# Mutating an antibody Fv against NifU

The target is nitrogen fixation protein NifU from Mycoplasmatota.

Target sequence: MHFNPNQAREIIMKHYMQPNNRENLDPNQETKTYFSNTCSDKLDLQLYWDGEILKDAKFQGNGCAIFVASTDIFLSLIQNKTKTEITELAKLFNKFVNQEELSQTKINQLENLWVFYNVKTHLNRVACATLTSNTFINEK

Starting Fv, numbered sequentially along each chain: VH: EVQLQQSGAELVKPGASVKLSCTASGFTIPIRFFHWVKQRPEQGLEWIGRIDSASGETKYDPKFQGKATITADTSSNSAYLQLSSLTSEDTAVYYCSRLPTRFSTDYWGQGTLVTVSA VL: DIQMTQSPSSLSASLGGKVTITCKASQDVYNFLAWYQHKPGKGPRLLIHYASSLAPGIPSRFSGSGSGRDYSFSISNLEPEDIATYYCLQYQLPATFGGGTKLEIK

Structure prediction before any mutation:
Amino acid sequence: MHFNPNQAREIIMKHYMQPNNRENLDPNQETKTYFSNTCSDKLDLQLYWDGEILKDAKFQGNGCAIFVASTDIFLSLIQNKTKTEITELAKLFNKFVNQEELSQTKINQLENLWVFYNVKTHLNRVACATLTSNTFINEK
Amino acid sequence: EVQLQQSGAELVKPGASVKLSCTASGFTIPIRFFHWVKQRPEQGLEWIGRIDSASGETKYDPKFQGKATITADTSSNSAYLQLSSLTSEDTAVYYCSRLPTRFSTDYWGQGTLVTVSA
Amino acid sequence: DIQMTQSPSSLSASLGGKVTITCKASQDVYNFLAWYQHKPGKGPRLLIHYASSLAPGIPSRFSGSGSGRDYSFSISNLEPEDIATYYCLQYQLPATFGGGTKLEIK
């Protein structure tokens, strides 16, 4: 993979400063709250399902730019996907940020999540980058 | 058919207590948040409170603190409204409801008339 | 608690006309606001939720708008079945109904 750090920084800052999926949470919808064990990030997550298909997802919380941007990008990626597809994307993203060898086809499935390629080796921010995606792994 | 079924009308004396019920049926996913609403013609609609049936957590309008107690039974997907120290001001129709979300409509019970009369 | 000021408290209008009802919140309610129709002997009927979204089965002559603290509800092409009392509900917790608007058709 050819990683462009300047382009990655620009995309991260866009999703940090103007997230598409961060908004005041619906008081009549269930909120699930998650904390990072290794950084101070807090995620409040609301999911809107139609059967097995995710119709929408909204979040609030506190955390660094890597947390906010990875959450916003991941929630955008998983719109209109099944629980199984979302779990597989989350597992793929874990492999990616841990710099496991992946085919270009697999990397393309992550869309804008590619911007987090160096979070392990630079600033040691894997926990921040994967907090939200990991909530979709080991469901029930 | 999806519905919220409330208990029947009550005729009670001042100073007594009453417990109203609301049971959800026909929902694919059990109702999580039950709301209670008081209706009197001259006072309009007043929100009483809600319960999170999974955790038991309640929120009340301050005007109903001490008057109303909301409980739930997760196994039957039911909620209850207990009204204490009844006065004539408590004569009303009481509704249970599931309020709307961004993607879900609301549901209302048929209402329960409580009449407080000496 | 959030206070809701609903105006007017009553109004009269002609068949086929248009009416507008407003609700002002004491603080931002972030579009978590609904409009209900209430008729004697019936439960409240949802017309609008999330400030502007039509509830299922509600005709488009009903509309809602607004943001922040200021919200409006309109009925166009008034019909006899629109005789009712209308309420806004802000549904952050604790939730609060507006005082209601009694609509008469002359």

All structures here are computed models, and all binding outcomes are predictions rather than measurements.

## Variant 1

With heavy-chain L99W/R102W, does the binder hold the target more firmly?

Prediction: No, far less firmly. In the parent sequence, heavy-chain L99 only grazes target N28, but R102 forms salt bridges with target E23 and D56 and lies against Y48. The variant cannot be reliably placed. Added bulk or lost charge could be responsible.

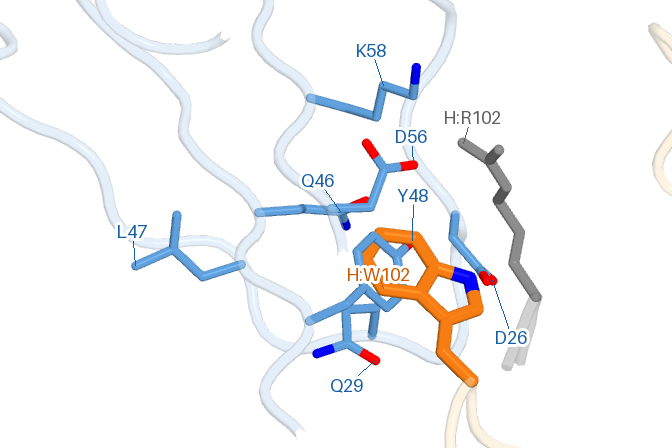
Heavy-chain R102W overlaid on the parent pose near target D26, Y48 and D56, with the old side chain gray, the new orange and target residues blue. Throughout, dashed lines are the polar contacts of just the one model drawn; the text follows the consensus of the predictions, so the two can differ.

## Variant 2

Is heavy-chain P100L/F103L with light-chain Y30N worth keeping?

Prediction: No, binding declines sharply. Beforehand, heavy-chain P100 makes a backbone hydrogen bond to target N28, heavy-chain F103 rests on target Y48 and D56, and light-chain Y30 meets target N24. No dependable pose emerges afterward, leaving the cause unclear.

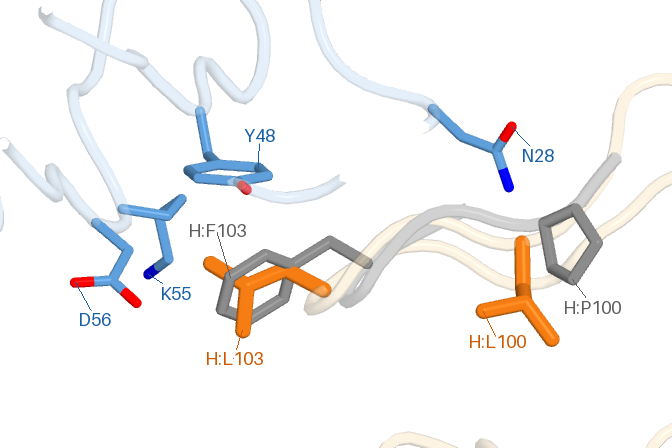
Heavy-chain P100L/F103L near target N28, Y48 and D56.

## Variant 3

Is binding preserved with heavy-chain F33Y/L99S/R102I?

Prediction: No, it is greatly reduced. Heavy-chain F33 normally lies along target N28, Q29 and E30, and isoleucine cannot reproduce the salt bridges of heavy-chain R102. With three mutations and an uncertain pose, none can be singled out.

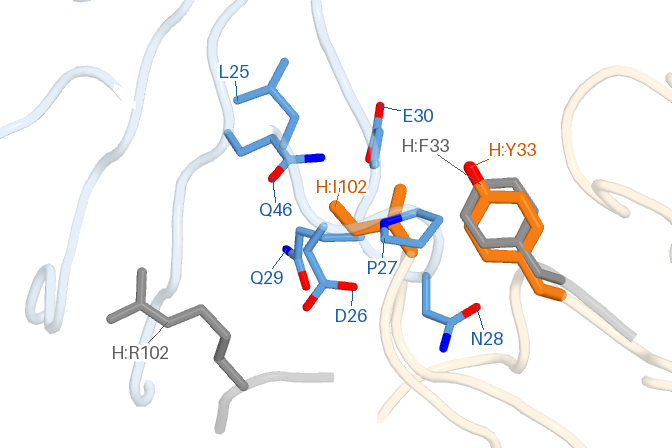
Heavy-chain F33Y/R102I overlaid on the parent pose along target L25 through E30.

## Variant 4

After heavy-chain R102K, how well does the binder bind?

Prediction: Probably about as well as before. Lysine keeps the salt bridge to target D56, the backbone hydrogen bond to D26 and the contact with Y48, and remains near the like-charged K58. The bridge to target E23 disappears, suggesting it is dispensable. The parent sequence stays unchanged.

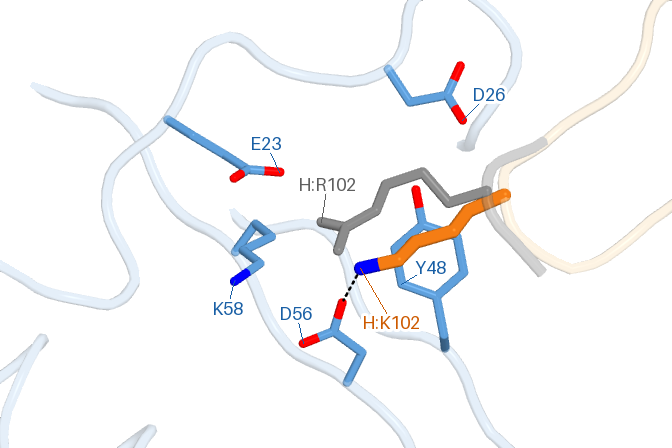
Heavy-chain R102K among target E23, D26, Y48, D56 and K58.

## Variant 5

Does heavy-chain F33P/R102G/F103G give a firmer hold?

Prediction: No, a far weaker one. Two aromatic rings and a charged side chain, all touching the target, are removed together. Losing that surface plausibly hurts, as might a floppier CDR-H3, but there is no trustworthy pose to check.

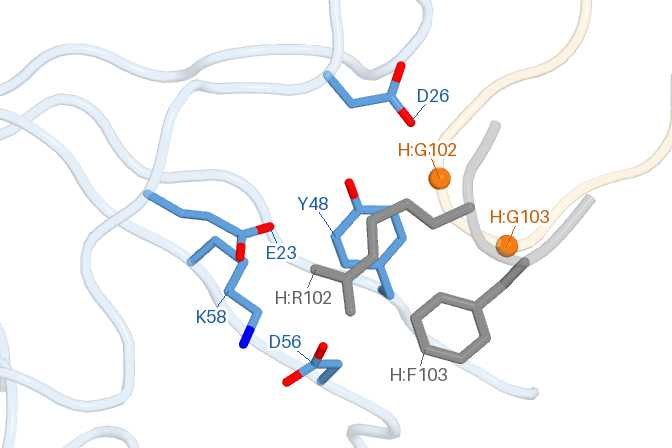
Heavy-chain R102G/F103G overlaid on the parent pose near target E23, Y48 and D56.

## Variant 6

Is heavy-chain R32E/F103L worth adopting?

Prediction: Not especially; binding barely changes. Heavy-chain E32 puts a like charge beside target E30 in place of a salt bridge, and heavy-chain F33 loses touch with E30. Heavy-chain L103 still meets target Y48 but not D56. The lost contacts may matter little, or new packing of heavy-chain R102 against target K58 may compensate. Neither mutation is kept.

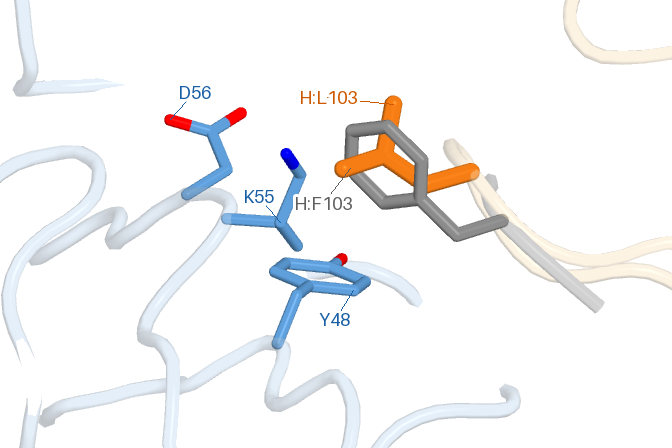
Heavy-chain F103L beside target Y48, K55 and D56.

## Variant 7

Is binding preserved with heavy-chain P100H?

Prediction: Yes, essentially preserved. The hydrogen bond to target N28 comes from the backbone, which probably explains why histidine can stand in. Heavy-chain L99 gains contact with N28 without evident benefit, and the parent sequence retains proline.

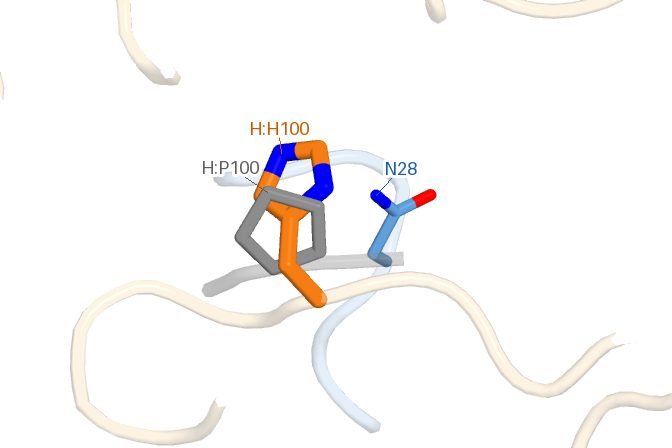
Heavy-chain P100H beside target N28.

## Variant 8

How well does the binder bind after heavy-chain F103H?

Prediction: Probably better than before. This CDR-H3 ring still rests against target Y48 and D56, but now also hydrogen-bonds to D56. A polar ring likely suits the carboxylate better than phenylalanine does. Heavy-chain R102 also gains contact with target K58. F103H joins the parent sequence.

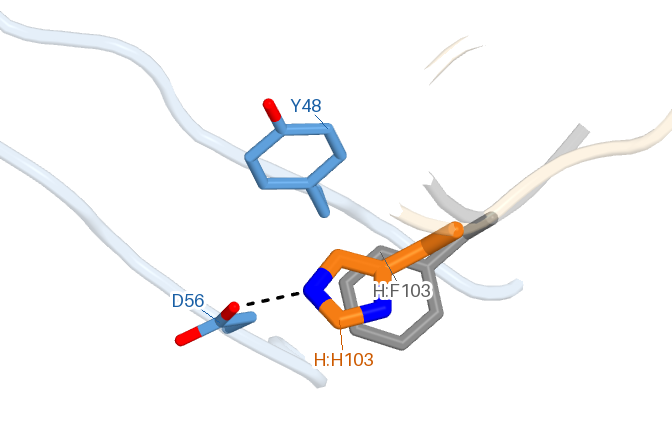
Heavy-chain F103H beside target Y48 and D56.

## Variant 9

With heavy-chain T101Y/R102Y, is the target held more firmly?

Prediction: No, far less firmly. In the parent sequence, heavy-chain T101 sits against target N28 and heavy-chain R102 pairs with target E23. Adjacent tyrosines remove that charge and may crowd the loop, though the modeled arrangement is too uncertain to tell.

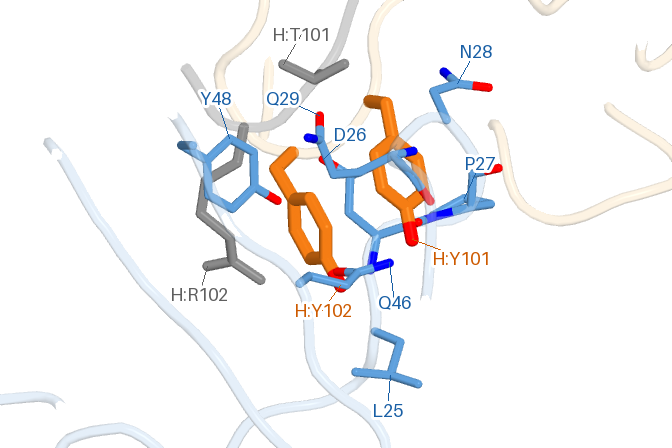
Heavy-chain T101Y/R102Y overlaid on the parent pose near target D26, N28 and Y48.

## Variant 10

Is heavy-chain T101N/R102G with light-chain Y30G worth keeping?

Prediction: No, binding declines steeply. Heavy-chain N101 adds hydrogen bonds to target Q29 and the N28 backbone. However, heavy-chain G102 retains only the backbone bond to target D26, and light-chain G30 scarcely reaches target N24. The losses apparently outweigh the new bonds.

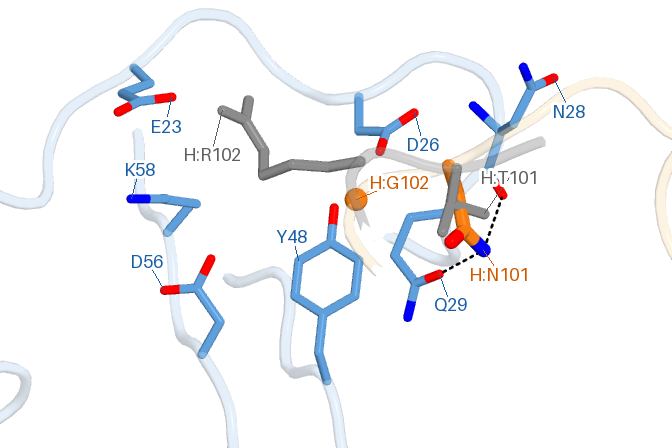
Heavy-chain T101N/R102G near target E23, D26, N28 and Q29.

## Variant 11

Is binding preserved with heavy-chain T101S/R102G and light-chain Y30S?

Prediction: No, it is much reduced. Heavy-chain S101 hydrogen-bonds to target D26, Q29 and the N28 backbone, and light-chain S30 to target N24. Heavy-chain R102G, shared with variant 10, is the likely liability because it strips side-chain contacts and may loosen the loop, but it is not tested alone.

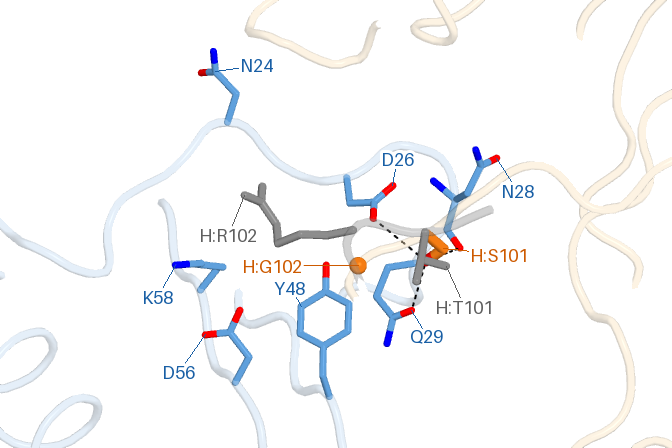
Heavy-chain T101S/R102G near target D26, N28 and Q29.

## Variant 12

After light-chain Y30H/Y91W/Q92G, how well does the binder bind?

Prediction: Probably better than before. Light-chain H30 adds a hydrogen bond to target N24. Where light-chain Y91 meets only target P27, the larger tryptophan spans D26, P27 and N28 and hydrogen-bonds to D26. Light-chain position 92 remains peripheral.

Heavy-chain R50 gains a hydrogen bond to the target P27 backbone, while heavy-chain R102 leaves target Y48 and light-chain Y50 loses its bond to target E23. All three mutations carry forward.

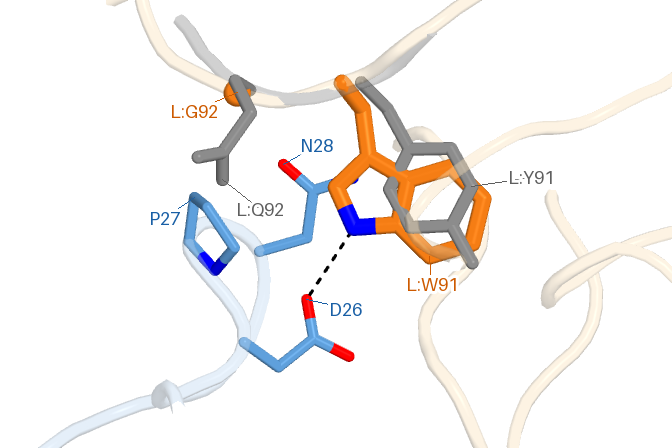
Light-chain Y91W/Q92G beside target D26, P27 and N28.

## Variant 13

Does heavy-chain R32Y with light-chain L93I tighten the hold?

Prediction: No, it weakens it. The binder shifts: heavy-chain position 32 trades its salt bridge with target E30 for contacts with N24, D44, Q60 and G61, and light-chain position 93 leaves target P27. Since variant 6 tolerates losing that bridge, the shift may matter more.

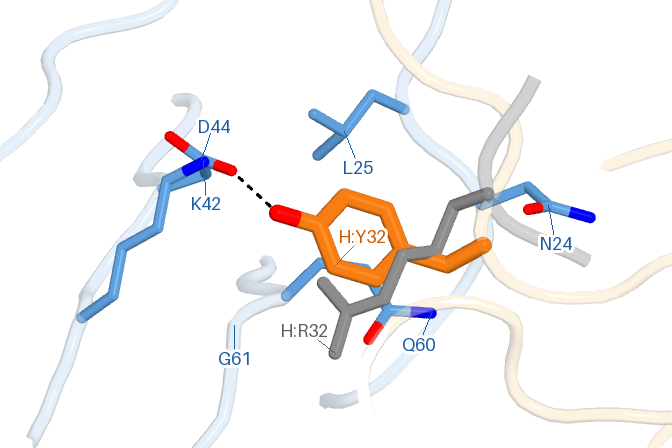
Heavy-chain R32Y near target N24, D44, Q60 and G61, with the parent overlaid on the variant's pose.

## Variant 14

Is the light-chain reversion W91Y worth adopting?

Prediction: No, binding declines. Tyrosine touches only target P27, giving up the hydrogen bond to D26 and the packing against D26 and N28. Heavy-chain R102 regains target Y48, apparently too little to compensate. This single mutation isolates a benefit of the CDR-L3 tryptophan, which stays.

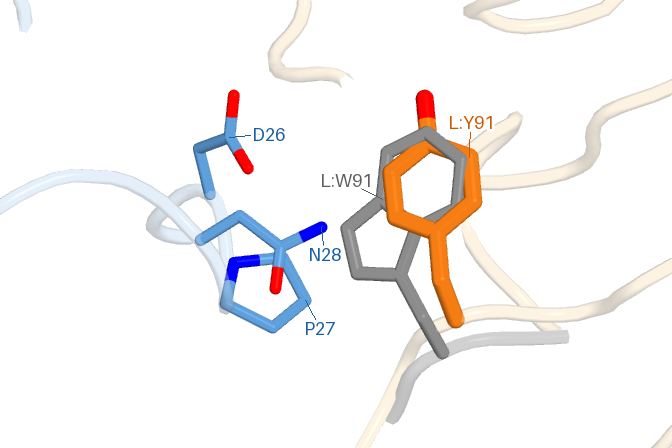
Light-chain W91Y beside target D26, P27 and N28.

## Variant 15

Is binding preserved with heavy-chain R32L/L99I/R102K?

Prediction: No, it falls greatly. The binder docks differently, with heavy-chain L32 against target R22. Heavy-chain K102 still pairs with target D56 but exchanges D26 for N20, N21 and Q79. R102K alone is neutral in an earlier parent sequence, so the other mutations or the combination may be responsible.

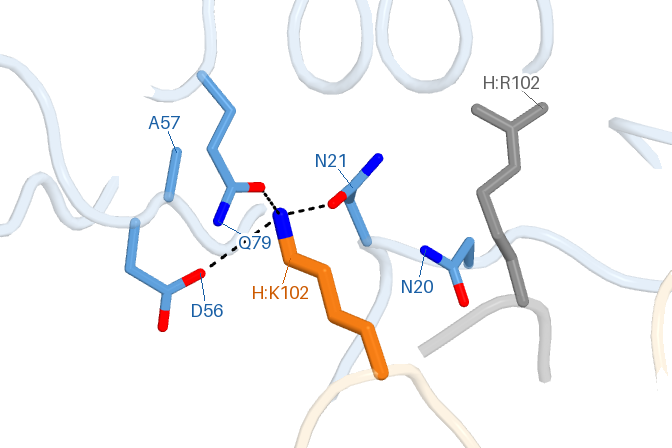
Heavy-chain R102K near target N20, N21, D56 and Q79, with the parent overlaid on the variant's pose.

## Variant 16

How well does the binder bind after heavy-chain R102Q with light-chain A95S?

Prediction: Probably better than before. Glutamine gives up the salt bridges to target E23 and D56, keeps the backbone bond to D26, and hydrogen-bonds to K58, where arginine places a like charge. Light-chain position 95 makes no stable target contact, so relieved repulsion is the likelier explanation, although neither mutation is isolated. Both are kept.

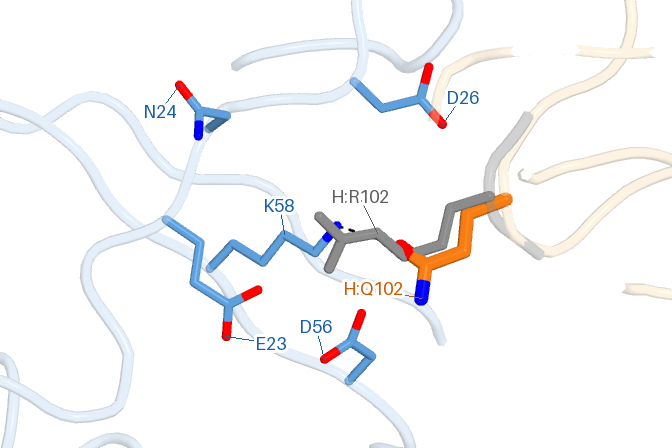
Heavy-chain R102Q among target E23, D26, D56 and K58.

## What this target wants

Variant 16 is the best design overall, combining heavy-chain R102Q/F103H with light-chain Y30H/Y91W/Q92G/A95S. It is predicted to bind far better than the starting Fv, with a confidently modeled interface.

Final sequence: VH: EVQLQQSGAELVKPGASVKLSCTASGFTIPIRFFHWVKQRPEQGLEWIGRIDSASGETKYDPKFQGKATITADTSSNSAYLQLSSLTSEDTAVYYCSRLPTQHSTDYWGQGTLVTVSA VL: DIQMTQSPSSLSASLGGKVTITCKASQDVHNFLAWYQHKPGKGPRLLIHYASSLAPGIPSRFSGSGSGRDYSFSISNLEPEDIATYYCLQWGLPSTFGGGTKLEIK

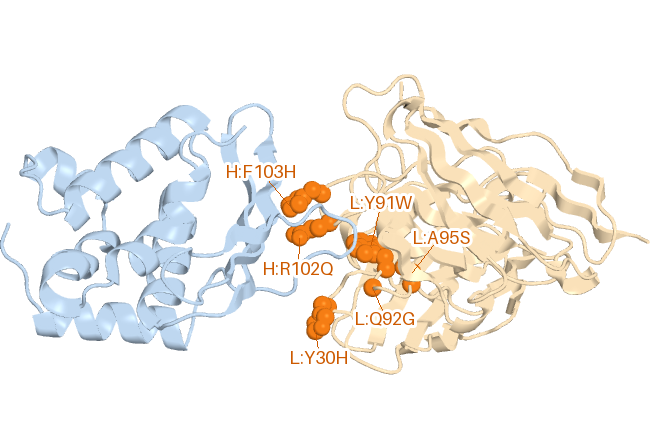
The final complex, with the target pale blue, the binder pale orange and side chains that differ from the start as orange spheres.

The predictions favor covering the target's N24 to E30 loop with rings, several of which also form hydrogen bonds. Tryptophan at light-chain 91, over target D26 to N28, has the clearest support. Light-chain H30, F32 and L93 and heavy-chain R32, F33, R50, P100 and T101 complete the modeled grip on that loop.

Against the target's strand residues Y48, D56 and K58, the predictions favor polar side chains: histidine at heavy-chain 103 and, less certainly, glutamine at 102, where arginine and lysine are also tolerated. Individual salt bridges appear expendable.

They disfavor combinations that place glycine, isoleucine or a large aromatic at heavy-chain 102, and those that move the binder out of its pose. Extra hydrogen bonds elsewhere do not rescue predicted binding when that side chain is missing.